The target is the UPF0102 protein DDW79_02590 from Chloroflexota, with this sequence: MGTKKQELGRWGEQVASDYLSQKGYEIIGRNIQTPHGEIDILASLEQTLIFIEVKTRTNTLYGDPENSITSRKLIHMEESAGYYIQNTEYTGTWQCDVIAILKLATKPHEIVHFENVIS

The starting binder is a nanobody, numbered sequentially along its chain: QVQLVESGGGSVQAGGSLRLSCAASGSTFRLITMGWYRQAPGKQRELVAAIDVVGTPKYADFVKGRFTISRDNAKNTVYLQMNSLKPEDTAVYYCKAIDGGSGGSVPPQEYWGQGTQVTVSS

Co-folded model of the target and the binder:
Amino acid sequence: MGTKKQELGRWGEQVASDYLSQKGYEIIGRNIQTPHGEIDILASLEQTLIFIEVKTRTNTLYGDPENSITSRKLIHMEESAGYYIQNTEYTGTWQCDVIAILKLATKPHEIVHFENVIS
Amino acid sequence: QVQLVESGGGSVQAGGSLRLSCAASGSTFRLITMGWYRQAPGKQRELVAAIDVVGTPKYADFVKGRFTISRDNAKNTVYLQMNSLKPEDTAVYYCKAIDGGSGGSVPPQEYWGQGTQVTVSS
Repeated sequence: MGTKKQELGRWGEQVASDYLSQKGYEIIGRNIQTPHGEIDILASLEQTLIFIEVKTRTNTLYGDPENSITSRKLIHMEESAGYYIQNTEYTGTWQCDVIAILKLATKPHEIVHFENVIS
Repeated sequence: QVQLVESGGGSVQAGGSLRLSCAASGSTFRLITMGWYRQAPGKQRELVAAIDVVGTPKYADFVKGRFTISRDNAKNTVYLQMNSLKPEDTAVYYCKAIDGGSGGSVPPQEYWGQGTQVTVSS
């Protein structure tokens, strides 16, 4: 029995990857490890490198800490992106995004894409 | 696990041209940076040109205007078009690539090709 949370996360990353591809992003990598955390998806669009955090949930929201984007998570995203940029010698434009996915049992899932969340 | 194979080296007279190619295999990620370094006998290996995954090139001061780097992301291949070659360009040219890490890989890894000889005679 793999955890339902792990299975939900894998499903959500695939949904996000498909969404990004359909929007014209090129997927560069997934599940990239850094000392500051994992980059869920790395993509590019229009000469910009985009670091993507994927959040997937199954409930409708209010007060659920697991569904919120915290200041601490944003700091970890920025630190992970900074590590990656420094260690790959990339000098171009980049940003961090969040893709939030609500998995619904009997309806199509819902996707919200928050662009450039650390600017 | 990433393997880089260079080709296109050889001998030419000064003023001539060569095109180097470097094909990469075995990566589960796009290679974030690919480029060319060279090493002449008795000298340190030095950057010639590099190009990132979104297509932005960088050149060493000594090659601007004579060499052009390009890449084909679909083929994981980088090219170096070398024009107006000079005897001082004689060196072994090495392909370098940076893999941005696969799941479980920290930090990013560098890969080098075997090198291809370029000889420019007067």

All structures and binding changes here come from computational prediction, and none has been measured in the lab.

Problem: In the binder's CDR2 loop, Val54 rests against target Gln47 and Tyr90, and its backbone hydrogen-bonds to Gln47. In CDR3, Ser102 only grazes target Asn31. Does V54M/S102K weaken binding?

Solution: Yes, predicted binding drops sharply, and the variant has no reliable placement on the target. The longer methionine may fit poorly, or the lysine may disturb CDR3, but their effects cannot be separated here. The starting design remains the running best.

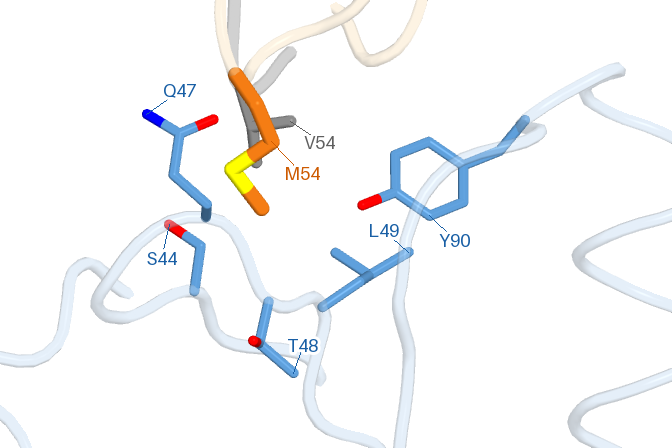
V54M near target Gln47, Leu49 and Tyr90, with the old side chain in gray, the new one in orange and target residues in blue. Each close-up shows one of several predicted models, with close polar atoms joined by dashes; the text goes by what most predictions agree on, which may be fewer bonds.

Problem: Suppose S102R goes in alone, replacing the binder serine that brushes target Asn31. Would that be an upgrade for binding?

Solution: No, it is a large predicted downgrade, again without a trustworthy pose. Arginine and lysine are both long and positively charged, so this position may reject such side chains, and the lysine alone could have accounted for the previous result.

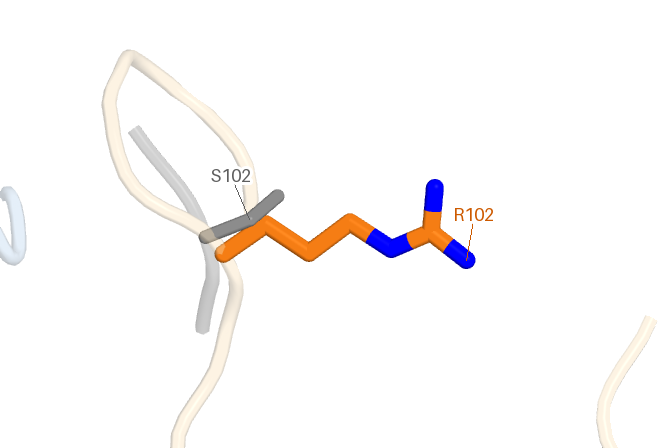
S102R on the binder, with no target residue close enough to be drawn.

Problem: On either side of that serine, binder Gly101 lightly touches target Ile32, and binder Gly103 skims target Arg30 and Asn31. What would you expect G101A/G103L to do to binding, if anything?

Solution: Probably weaken it, according to the prediction, which offers no dependable pose. Glycine allows backbone turns that other residues resist, so the loop may need that freedom at one or both positions.

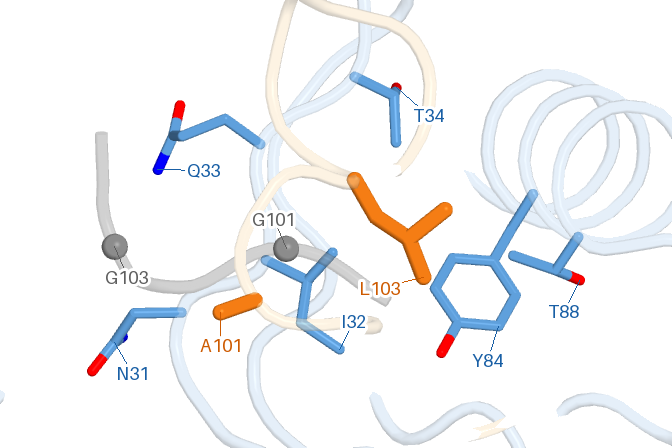
G101A/G103L laid onto the earlier design's pose, near target Asn31, Ile32, Gln33 and Tyr84.

Problem: The binder's own Ile32, in CDR1, lies against Tyr84 and Thr88 on a target helix. Is the I32Y variant worse at binding than the running best?

Solution: Yes, it is predicted to be far worse. The complex is too uncertain to show what tyrosine touches, but its large ring plausibly needs more room than the helix leaves.

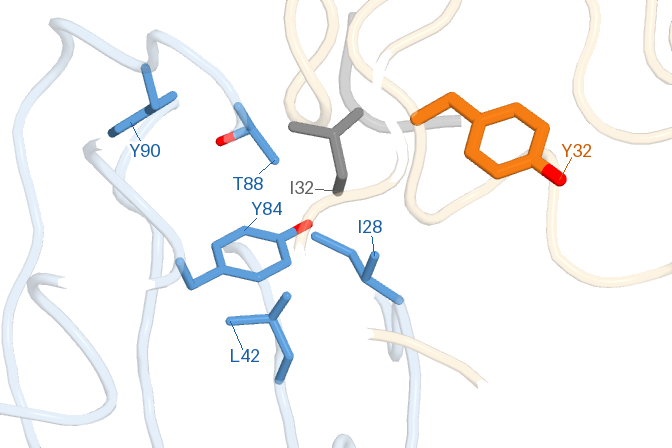
I32Y among target Ile28, Leu42, Tyr84, Thr88 and Tyr90.

Problem: Proline is a more compact option for the same binder isoleucine beside target Tyr84 and Thr88. Does I32P weaken binding?

Solution: No, it strengthens predicted binding, and I32P joins the running best. Pro32 keeps the contact with target Tyr84. Elsewhere, binder Val53 gains target Leu49 and Tyr90, and binder Gly101 forms a hydrogen bond with target Gln33, backbone to backbone. Contacts with target Glu89 fall away, including a salt bridge from binder Lys96 and an unfavorable approach by binder Glu110. Proline restricts the backbone, which may shape CDR1 so that the other loops sit better.

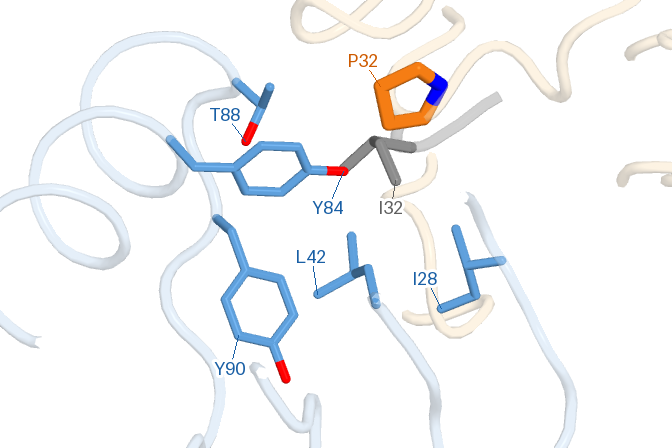
I32P with target Ile28, Tyr84, Thr88 and Tyr90.

Problem: Binder Pro32 now leans on target Tyr84. Suppose P32M is swapped in. Would that be an upgrade?

Solution: No, the prediction is a downgrade. Met32 finds no lasting partner. Its neighbor Leu31 picks up target Ile28 and Tyr84, but binder Val53 loses Ile28 and binder Val106 leaves target Gln33 and Thr34. Together with the tyrosine result, this suggests that position 32 suits a compact residue.

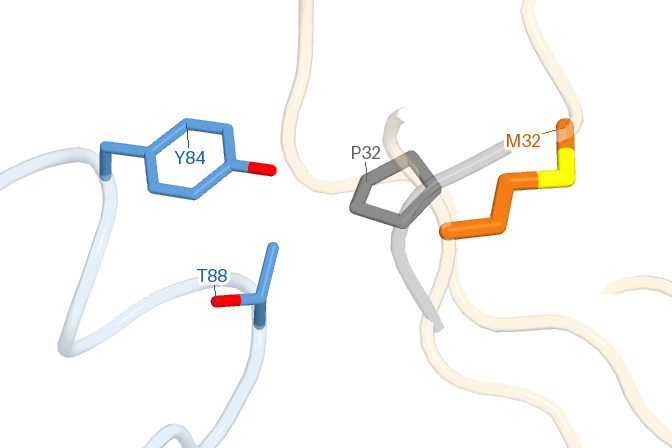
P32M beside target Tyr84 and Thr88.

Problem: Binder Asp52, in CDR2, sits against Tyr90 in a target loop. What would you expect from D52Q, which lengthens the side chain and removes its charge?

Solution: Probably weaker binding, going by the prediction. Gln52 keeps the Tyr90 contact and adds hydrogen bonds to the backbone of target Glu89 and Thr91. However, binder Val53 loses target Leu49 and Tyr90, and the bond from binder Gly101 to target Gln33 disappears. Accommodating the longer side chain may shift the binder at a cost the new bonds cannot repay.

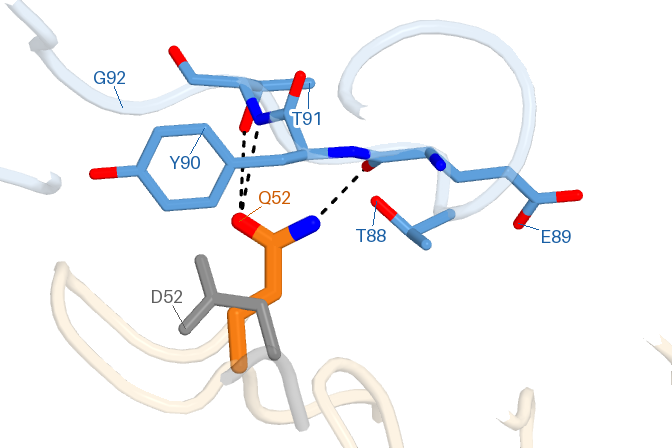
D52Q beside target Glu89, Tyr90 and Thr91.

Problem: In the running best, binder Gly101 pairs its backbone with that of target Gln33. Is the G101P variant worse at binding?

Solution: Yes, computed binding is much worse, and no convincing pose emerges. Proline has neither glycine's flexibility nor a backbone NH to donate, and either difference could upset the pairing.

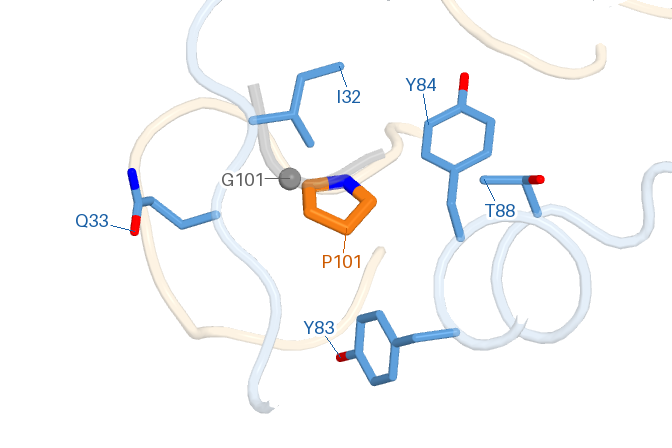
G101P near target Ile32, Gln33, Tyr83 and Tyr84.

Problem: Further along the binder's CDR3, Pro107 hardly reaches target Tyr83, while Pro108 rests on target Tyr83 and Asn87. Does P107F/P108F weaken binding?

Solution: No, modelled binding gets stronger, and both replacements are carried forward. Phe107 meets target Pro35. Phe108 nestles among target Ile32, Tyr83, Tyr84 and Thr88, with a hydrogen bond from its backbone to Tyr83, and binder Pro32 now reaches Thr88 too. Aromatic rings probably cover this largely nonpolar patch better than prolines do, though neither replacement can be credited on its own.

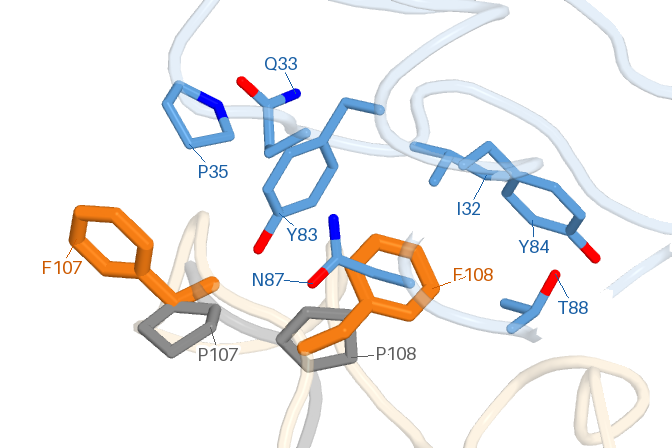
P107F/P108F with target Ile32, Pro35, Tyr83, Tyr84 and Thr88.

Problem: Suppose another ring enters CDR3 through G101F, at the glycine whose backbone bonds to target Gln33. Would that be an upgrade?

Solution: No, it is a predicted downgrade. Phe101 only brushes Gln33, the backbone bond is gone, and binder Val106 loses target Pro35. The ring seems to disturb the loop without finding a surface of its own.

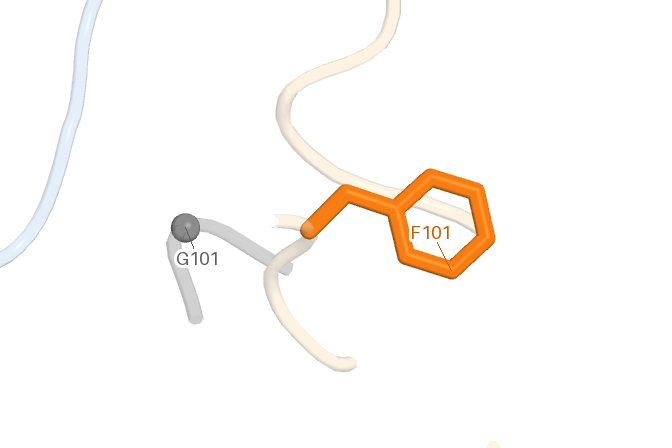
G101F with the old binder laid onto the new pose and no target residue near enough to draw.

Problem: G101W puts a still larger ring in place of that glycine, the backbone partner of target Gln33. What would you expect it to do to binding?

Solution: Probably weaken it, the prediction says. Trp101 makes no stable target contact. Binder Phe107 picks up target Gln33 and Thr34, but binder Val106 lets go of both, along with Pro35. Every replacement tried at 101 is consistent with the loop needing glycine to lie close to the target.

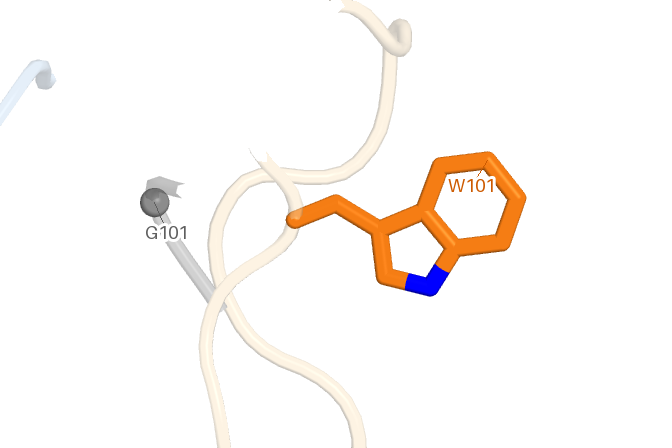
G101W with the old binder overlaid on the new pose and no target residue within drawing range.

Problem: Binder Ser105, also in CDR3, makes only glancing contact with target Gln33. Is the S105I variant worse at binding than the running best?

Solution: Yes, it is computed to be worse. Ile105 engages Gln33 no better than serine does, while neighboring Val106 loses its hold on target Gln33, Thr34 and Pro35. Binder Glu110 also comes near the similarly charged target Glu89. A bulky, branched residue here may bend the loop away from useful contacts.

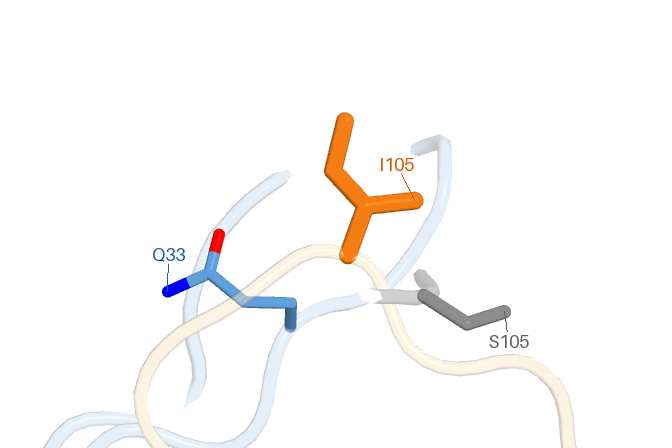
S105I next to target Gln33.

Problem: Earlier in the binder's CDR3, Ile98 presses on target Thr88, and Gly100 has no consistent partner. Does I98V/G100L weaken binding?

Solution: Yes, and the predicted loss is large. Leu100 reaches target Ile32 and Tyr84, but Val98 gives up Thr88 and merely grazes target Asn87. Binder Val106 again comes off target Gln33 through Pro35. Shortening residue 98, losing the glycine or both could be responsible.

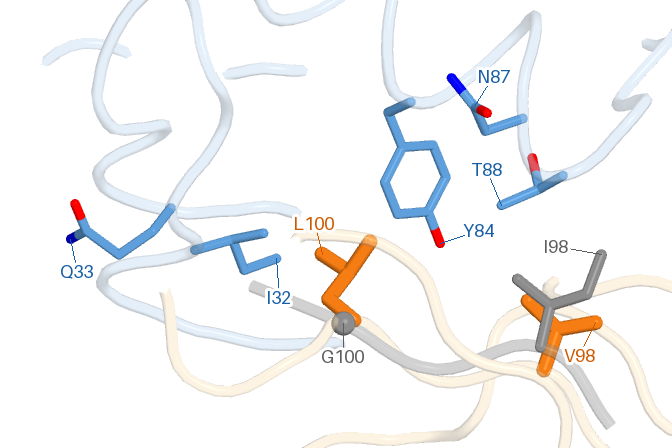
I98V/G100L near target Ile32, Tyr84, Asn87 and Thr88.

Problem: Back in CDR1, binder Thr33 hydrogen-bonds to the backbone of target Thr88. Suppose T33H is swapped in. Would that be an upgrade for binding?

Solution: Yes, it is a predicted upgrade, and T33H enters the running best. His33 preserves the hydrogen bond and also lies against target Glu89. That glutamate regains its salt bridge with binder Lys96 and its contact with binder Ile98, while binder Val54 touches target Gln47 again. Histidine probably suits this spot because it does threonine's polar job while adding a flat surface for packing.

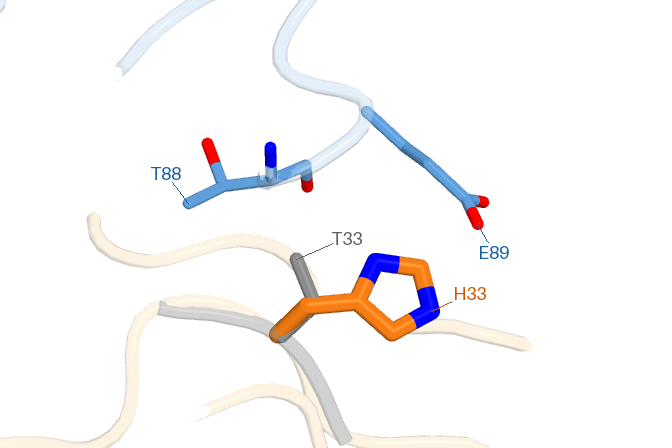
T33H beside target Thr88 and Glu89.

Problem: Binder Asp52 contacts target Tyr90, and binder Ile98 now spans target Thr88 and Glu89. What would you expect D52I/I98H to do to binding, if anything?

Solution: Probably weaken it a great deal, and the prediction cannot place the binder with confidence. One position loses its charge and the other trades an aliphatic side chain for a polar ring. There are no reliable contacts to tell us which matters more.

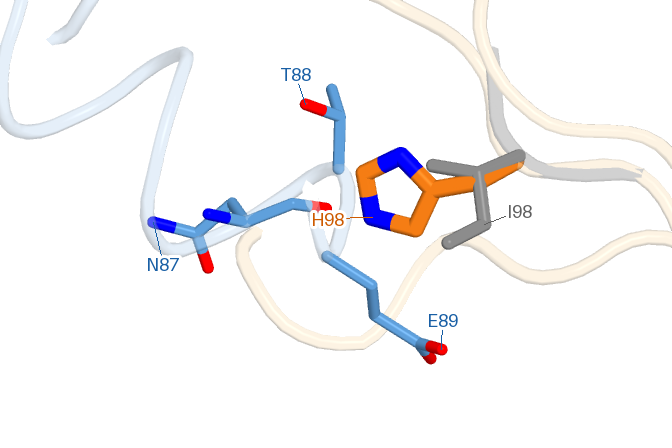
I98H laid onto the earlier design's pose, beside target Asn87, Thr88 and Glu89.

Problem: I98N changes only the binder isoleucine that covers target Thr88 and Glu89. Is this variant worse at binding than the running best?

Solution: Yes, far worse in the prediction. Asn98 hydrogen-bonds to the backbone of target Asn87, but the isoleucine's packing is lost, as is the bond from binder His33 to target Thr88. Isoleucine's nonpolar bulk and shape appear to matter, which also fits the paired variants containing valine or histidine here.

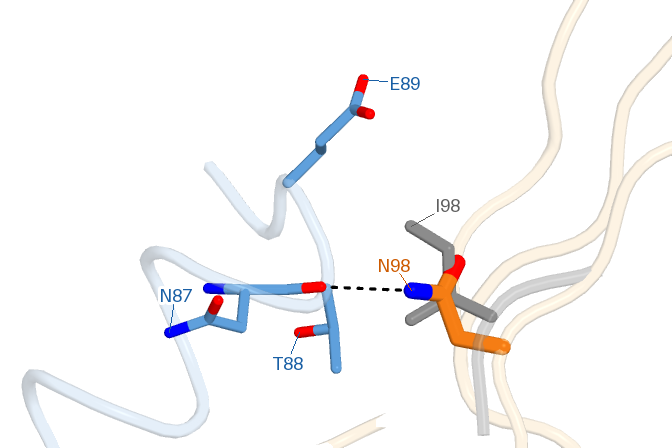
I98N with target Asn87, Thr88 and Glu89.

Problem: D52E keeps the negative charge of binder Asp52, which rests on target Tyr90, and extends it by one carbon. Does it weaken binding?

Solution: Yes, predicted binding falls steeply. Glu52 stays on Tyr90 and hydrogen-bonds to target Thr91. Across the interface, however, binder Phe107 loses target Pro35, and binder Phe108 loses target Ile32 and its bond to target Tyr83. As with glutamine, the extra length may nudge the binder out of position, and keeping the charge does not rescue it.

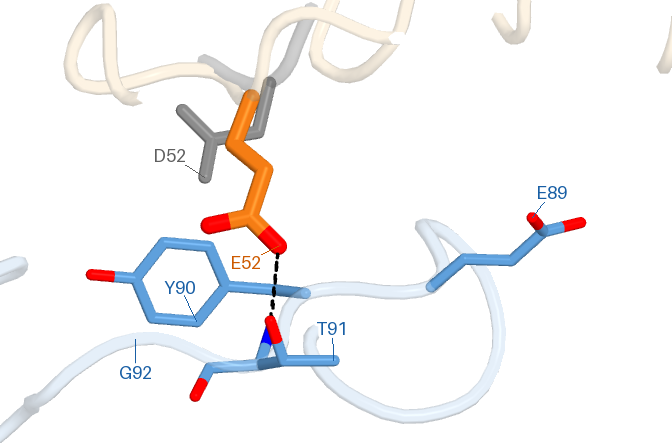
D52E near target Glu89, Tyr90, Thr91 and Gly92.

The best design overall carries I32P/T33H/P107F/P108F. It is predicted to bind far better than the starting nanobody, with a confidently modelled interface.

Its sequence is: QVQLVESGGGSVQAGGSLRLSCAASGSTFRLPHMGWYRQAPGKQRELVAAIDVVGTPKYADFVKGRFTISRDNAKNTVYLQMNSLKPEDTAVYYCKAIDGGSGGSVFFQEYWGQGTQVTVSS

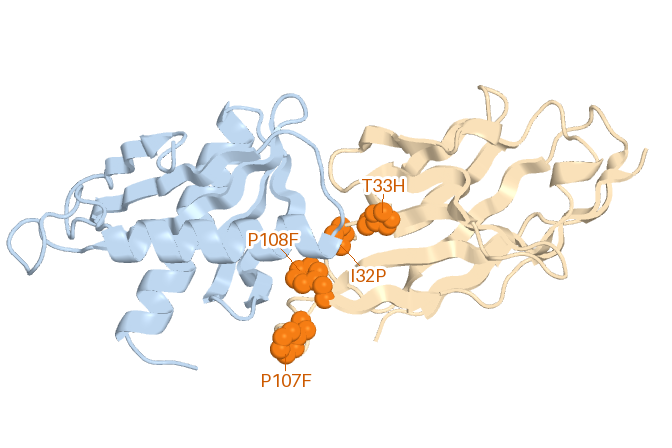
The whole final complex, with the target in pale blue, the binder in pale orange and side chains that differ from the start as orange spheres.

Against this target, the predictions favor a binder that covers the helix around Tyr83, Tyr84 and Thr88 while holding the nearby stretch from Ile32 to Pro35. In the binder's CDR3, that means the aromatic pair Phe107 and Phe108, nonpolar Ile98 and Val106, and a glycine at 101 for backbone pairing with target Gln33. In CDR1, they favor a compact proline at 32 and a histidine at 33 that both hydrogen-bonds and packs.

Around that core, the modelled binder keeps a short Asp52 against target Tyr90, and its Val53 and Val54 together cover target Ile28, Gln47 and Leu49. Salt bridges run from binder Arg30 to target Glu26 and from binder Lys96 to target Glu89, although no variant tests them directly.

The predictions disfavor large side chains at binder position 32, longer ones at 52, a polar substitute for Ile98, and bulkier residues in the glycine- and serine-rich part of CDR3, especially at 101, 102 and 105. A new hydrogen bond or nonpolar contact tends to help only when the binder can make it without pulling its other loops off the target.